Tuning a minibinder against a DUF4864 protein

The target is a DUF4864 domain-containing protein from Actinomycetota.

Target sequence: MKIYLPLICALLLSGCATSSPLSQLSEGDCTKSQQLLIKDHVSGQIDAIADQNWQKAYSFAAKSFQESIGLERFTQIISEQYVLLITNKGYTFDSCEIVGEQLVQKITVSGAKDDFRMTYRLTFEEERLGVVAAAVTQVSEDLAT

Starting minibinder: MIKLKDVDPKKINFLIAYIVEPGKAGTAILFDKDGNEIPVYLSKEEAANADEVFDELYKKRLQ

Here is the predicted structure of the unmutated complex.
């Protein structure tokens, strides 16, 4: 009786060359994979702002933004102009579009008396999402009846 | 304060911070590539169409 001993070859190198869904952007609606990544990133920053965890909130900004604007100035801008994010009562994600090199995420932020339509703009730099702009584009009364 | 349409898009960093109200002129704070703040005026029409206005600004930045 002969026993054949199989050659144990080295495991295949699993080249986990994972392309991010954000590595190549086509203008138009975000894909579902892109939407999930953008939602995670934007919600992470807003929740950090609501906790007044300024270093964490700043960590979501693009590296190019961080190279131009320090944590102290970032904190001052949010505290002076975006109190609605600090005190938010919730937020929802609306449309997501790719415009040029930017990912443009519209959200609705609930306040005590008003809802705020916001536009977040993000870039994908060095395989990393980063926030480069946030703006309030509309203020409306809460439609709760 | 300069008009938004007079801004050289190629000198702008990516941060735009503004709040607009329907039916009113607006303002925004842009940052240049050196981190300098550039406050800008938005006409009433620009404020009403701010998303499209800033989409175009960012597209011109790439040209």

All structures and outcomes here come from computed predictions, with no affinity measured.

1. Problem: What does N13K/I19R/Y58E do to the starting binder? Solution: This trial is predicted to strengthen binding, and all three substitutions carry forward. On the binder's first strand, R19 trades isoleucine's packing against target V136 for a hydrogen bond to the target Q81 backbone, while K13 loses asparagine's bond to target S68. On the helix, E58 keeps tyrosine's contact with target Q102, adds V99 and G100, and hydrogen-bonds to the E101 backbone. The gains may outweigh placing two negative charges close together, though no single substitution can take the credit.

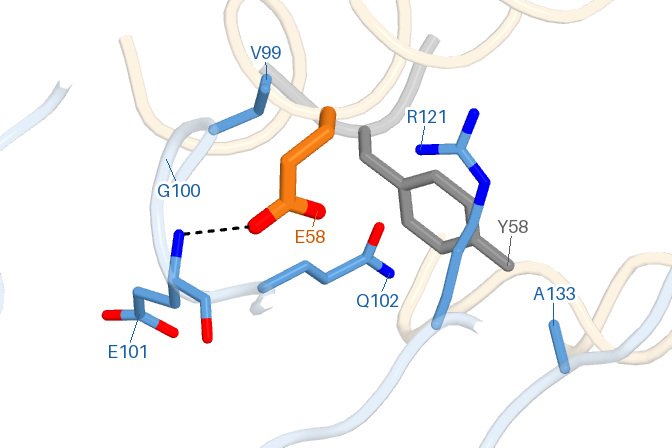
Y58E beside target V99, G100, E101 and Q102, with the old side chain gray, the new one orange and target residues blue. Dashes in these pictures mark polar contacts in a single prediction; only those that persist from model to model count as bonds in the text.

2. Problem: How does Y18R/D51S fare? Solution: Predicted binding weakens sharply, and the model cannot place the binder reliably. Y18 had packed against target A135 and T137, while D51 formed a salt bridge with target K106 and hydrogen-bonded to T119. Serine removes that negative charge and arginine brings a positive one near target R121, plausibly a poor match for this basic patch.

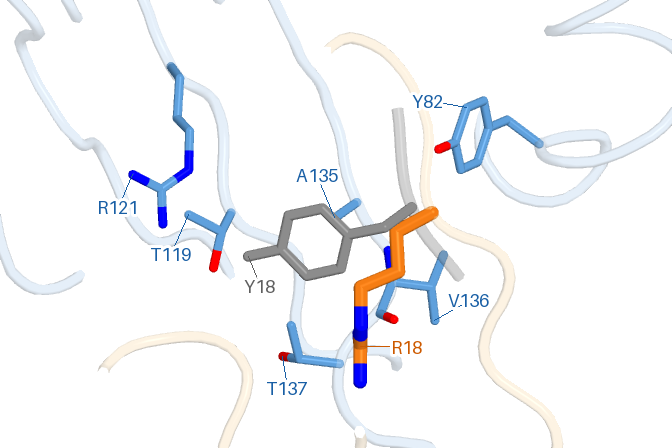
Y18R, overlaid on the earlier design's pose, near target Y82, R121, A135 and T137.

3. Problem: What follows from E37L/E58D? Solution: The pair is predicted to weaken binding greatly, leaving the pose uncertain. Leucine cannot form the salt bridge from the binder's third strand to target R73. Aspartate keeps the charge at 58 but may be too short to reach the target E101 backbone. Either could be responsible.

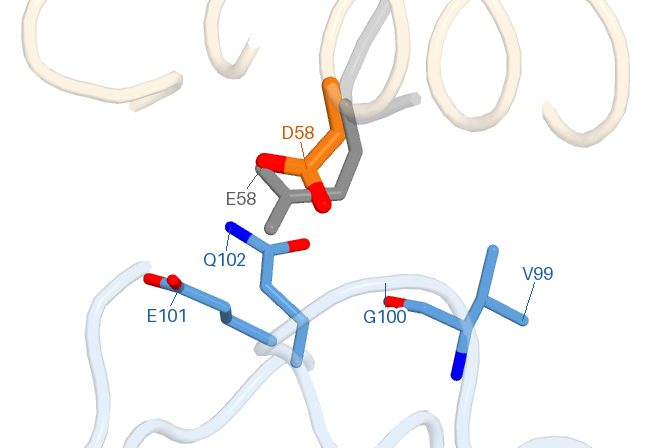
E58D near target V99, G100, E101 and Q102.

4. Problem: Where does I29Q/L62H take the design? Solution: Toward weaker predicted binding. I29, on the binder's second strand, only grazed target R73, and glutamine finds no lasting partner. Near the helix end, H62 keeps leucine's contact with target E101 but loses G100, suggesting that the ring fits this loop less well.

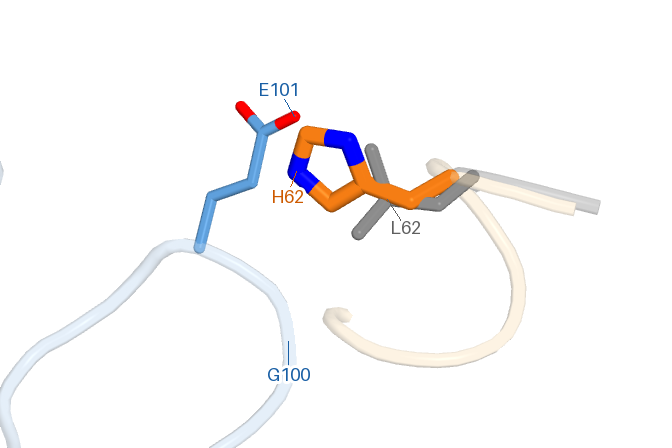
L62H beside target G100 and E101.

5. Problem: What comes of F14L/V20T on the first strand? Solution: Binding is predicted to strengthen, making this the best design so far. L14 still rests on target F65 but gives up S64. Threonine, shaped like valine but carrying a hydroxyl, turns packing against target T137 into a hydrogen bond. Its backbone now pairs with target Q138 as well as V136, and binder K13 gains a salt bridge to target E67. Longer strand pairing may contribute.

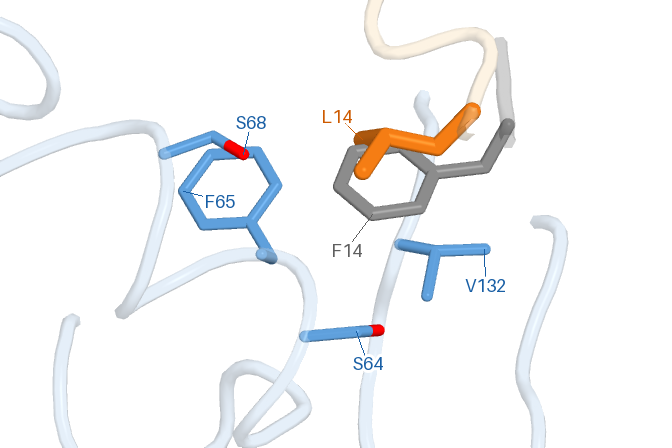
F14L among target S64, F65, S68 and V132.

6. Problem: How does the binder respond to F31L/Y41E? Solution: Predicted binding strengthens, and both substitutions stay. L31 packs against target S68 and I69 just as phenylalanine did, and neither residue at 41 has a steady target contact. The gains appear elsewhere: binder K13 engages target S64, and binder L14 reaches target V132. The first strand may settle more closely, but the direct contacts do not explain why.

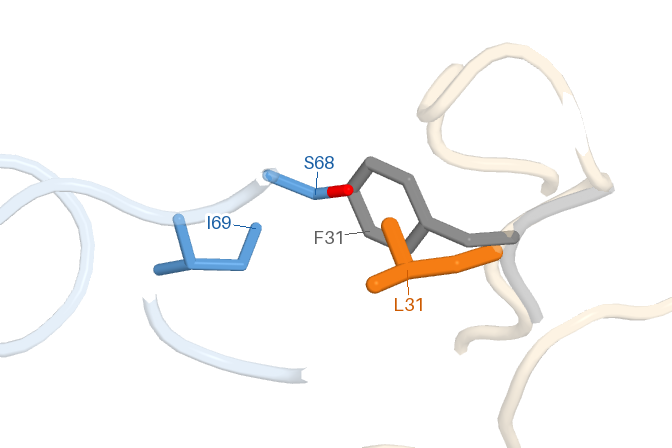
F31L next to target S68 and I69.

7. Problem: What does L31Q do on its own? Solution: It is predicted to weaken binding substantially. Glutamine hydrogen-bonds to target S68 but gives up leucine's packing there and against I69. Binder K13 also loses target S64 and E67. Since phenylalanine and leucine both pack here, the site seems to need a hydrophobic side chain more than a hydrogen bond.

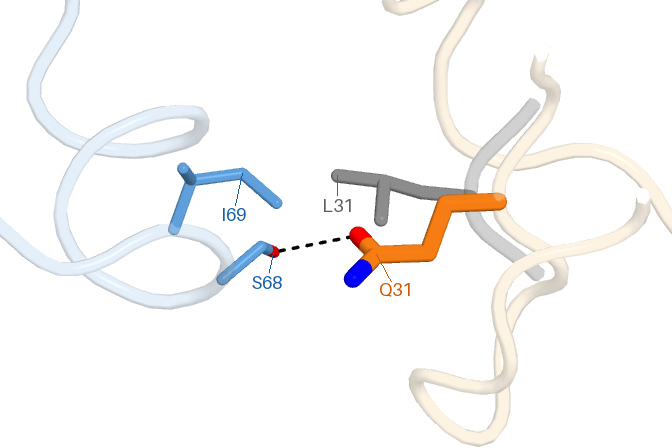
L31Q next to target S68 and I69.

8. Problem: What happens with D51Q/E58L on the helix? Solution: The model predicts weaker binding. Neutral Q51 keeps just a hydrogen bond to target K106, losing the salt bridge and the bonds to T119 and R121. L58 leaves target V99, E101 and Q102 to lie against R121. Both swaps remove a carboxylate and its polar contacts, a likely cost.

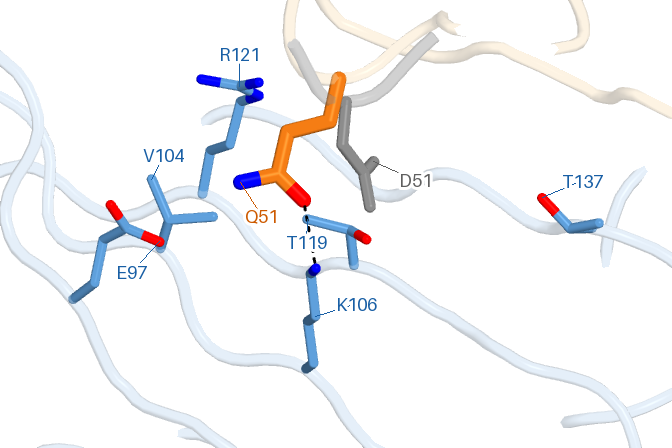
D51Q near target K106, T119, R121 and T137.

9. Problem: What is the effect of K13T/A17V? Solution: This pair is predicted to weaken binding. Short, neutral threonine retains none of lysine's contacts with target S64, E67 and S68. V17 touches target Y82 as alanine did, but neighboring binder Y18 loses its backbone hydrogen bond to that residue, perhaps because branched valine crowds the spot.

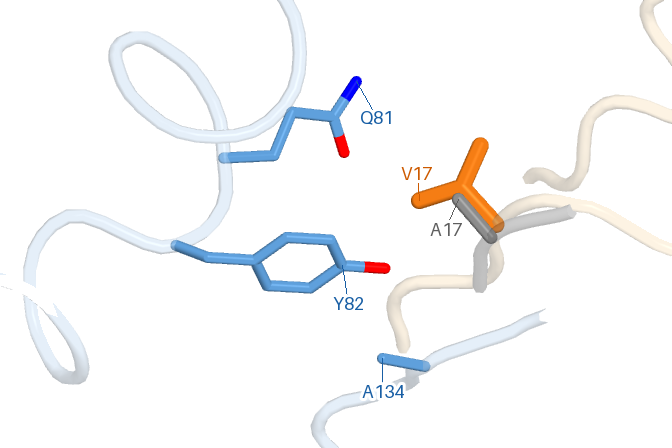
A17V near target Q81, Y82 and A134.

10. Problem: How does R19K/D51E/L62K compare? Solution: Predicted binding is far weaker. K19 lies against target V136 without arginine's bond to the Q81 backbone. The longer E51 shifts its salt bridge from target K106 to R121. K62 pairs with target E101 in place of packing on the loop, and binder E58 loses its bond to that residue's backbone. Geometry may matter here as much as charge.

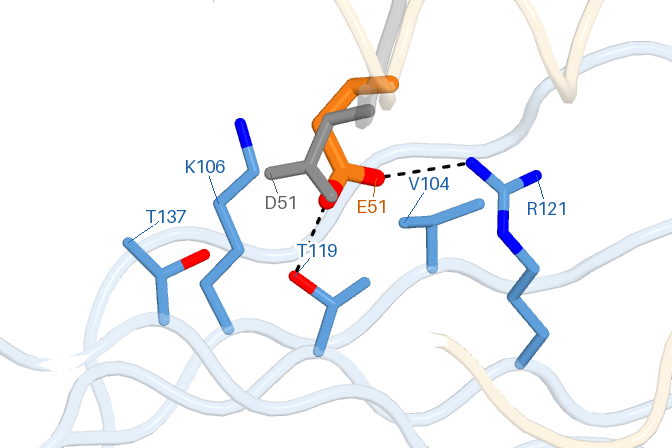
D51E near target K106, T119 and R121.

11. Problem: What does the single substitution A17G change? Solution: It is predicted to strengthen binding and joins the best design so far. Without alanine's methyl group, G17 only brushes target Y82, A133 and A134, while binder L15 gains packing against A133. Less bulk may let the strand sit more comfortably, which would also fit the valine trial. The contacts are not decisive, since binder Y18 and P22 each lose one.

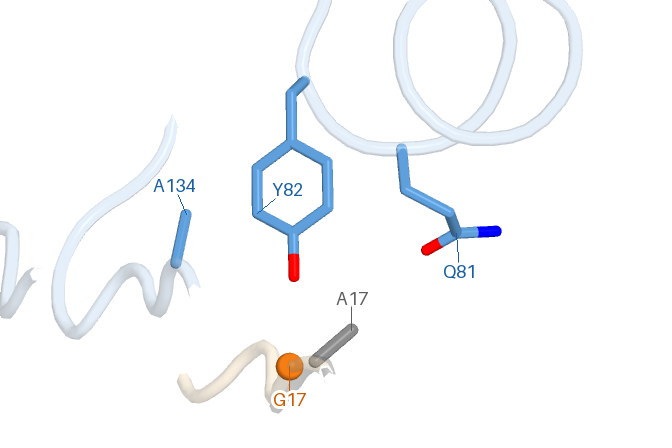
A17G near target Q81, Y82 and A134.

12. Problem: Where does I16P/D55N lead? Solution: To a large predicted weakening of binding. I16 had packed against target F65 and I69 and paired its backbone with A134. Proline loses all three; it has no backbone NH to donate and suits strands poorly. On the helix, N55 removes a like-charge encounter with target E97 but reduces the R121 salt bridge to a hydrogen bond.

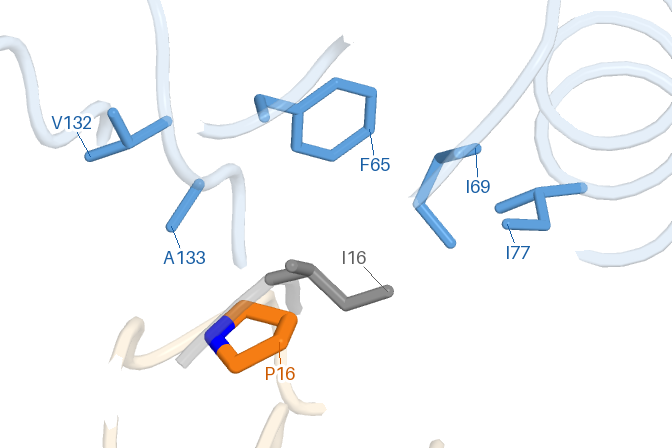
I16P near target F65, I69, V132 and A133.

13. Problem: What results from T20E/K59N? Solution: Binding is predicted to weaken markedly. E20 loses threonine's hydrogen bonds to target V136, and adjacent binder R19 lets go of target Q81. The shorter N59 only skims target V99, where lysine had packed. Glutamate favors strands less than threonine does, which may loosen the pairing.

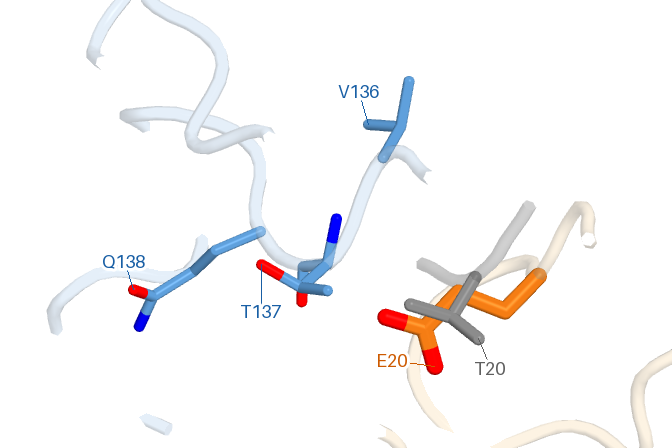
T20E alongside target V136, T137 and Q138.

14. Problem: How does D55N/E58Y play out? Solution: The prediction is much weaker binding. N55 again trades the salt bridge with target R121 for a hydrogen bond. The restored Y58 touches only target Q102, giving up V99 and the E101 backbone. Binder D51, K59 and L62 also lose packing, so the helix may sit less snugly overall. D55N is never tested alone, leaving its share uncertain.

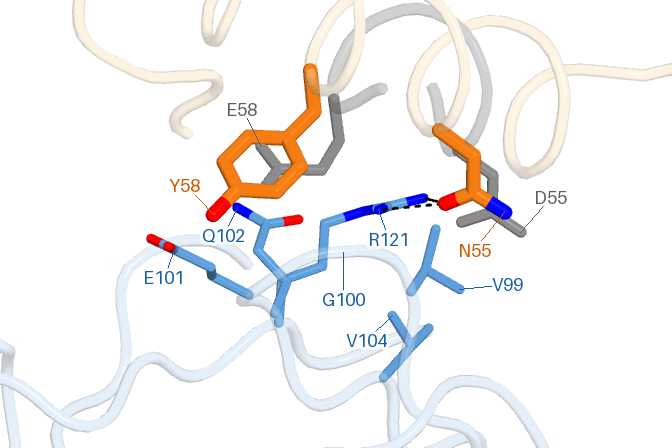
E58Y and D55N near target V99, E101, Q102 and R121.

15. Problem: What does E37F/L62R do? Solution: It is predicted to weaken binding severely. F37 keeps contact with target I69 and adds I77, but forfeits the R73 salt bridge, as leucine necessarily did. R62, like histidine, touches target E101 without G100. Binder K13 also loses target S64 and E67. The added hydrophobic contact apparently cannot cover these losses.

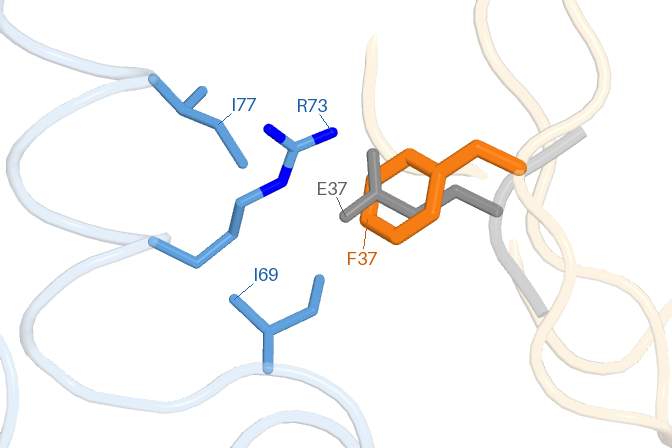
E37F among target I69, R73 and I77.

16. Problem: What comes of I29L/L30M on the second strand? Solution: Stronger binding is predicted, and both substitutions are kept. Neither position holds a steady target contact before or after, so the effect is probably indirect. Binder Y18 gains hydrogen bonds to target R121 and the A134 backbone, and binder T20 gains one to target T137, although binder L15 and L31 each lose some packing.

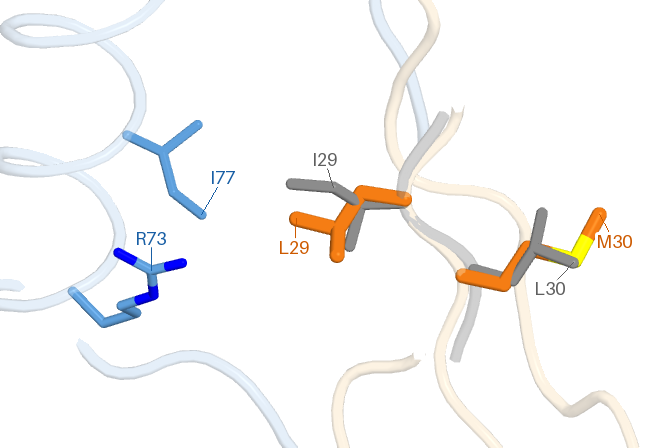
I29L and L30M with target R73 and I77.

17. Problem: How does T20N fare by itself? Solution: This substitution is predicted to weaken binding. N20 keeps the backbone pairing with target V136 but loses Q138 and the hydrogen bond to T137. Binder Y18 also drops its bonds to target R121 and A134. Polarity alone seems insufficient: threonine offers both a strand-favoring branch and a well-placed hydroxyl.

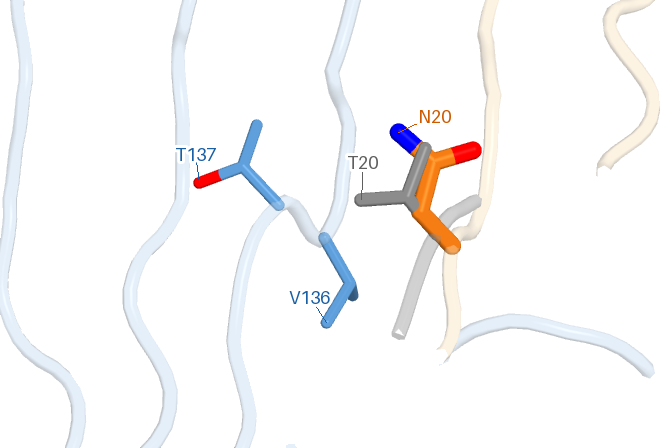
T20N alongside target V136 and T137.

The best design overall comes from trial 16 and carries N13K/F14L/A17G/I19R/V20T/I29L/L30M/F31L/Y41E/Y58E. It is predicted to bind far more strongly than the start, with a confidently modelled interface.

Final sequence: MIKLKDVDPKKIKLLIGYRTEPGKAGTALMLDKDGNEIPVELSKEEAANADEVFDELEKKRLQ

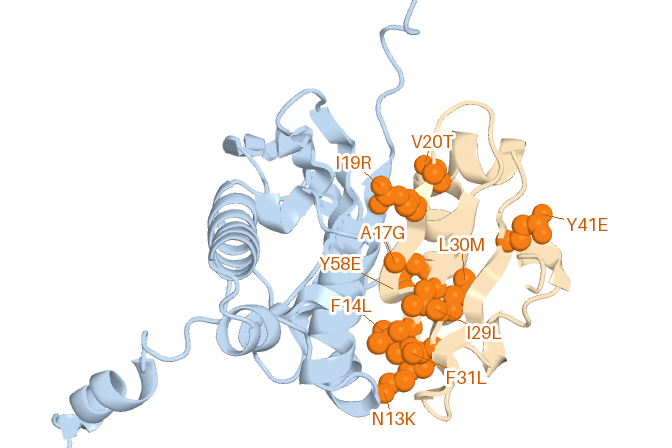
The final complex, with the target pale blue, the binder pale orange and side chains that differ from the start as orange spheres.

For this target, the predictions favor a first strand that pairs with target A134, V136 and Q138 through binder I16, Y18 and T20, with glycine at 17. Hydrophobic binder residues 14, 16 and 31 cover target F65 and I69, while long, basic K13 and R19 reach target E67 and the Q81 backbone. Acidic binder E37, D51 and D55 meet target R73, K106 and R121 respectively, and binder E58 and L62 fit against the target's V99 to Q102 stretch.

The clearest things to avoid are glutamine at binder position 31 and asparagine at 20, both tested alone. Combined trials also argue against proline at 16, removing or resizing those acidic side chains, and basic residues at 62.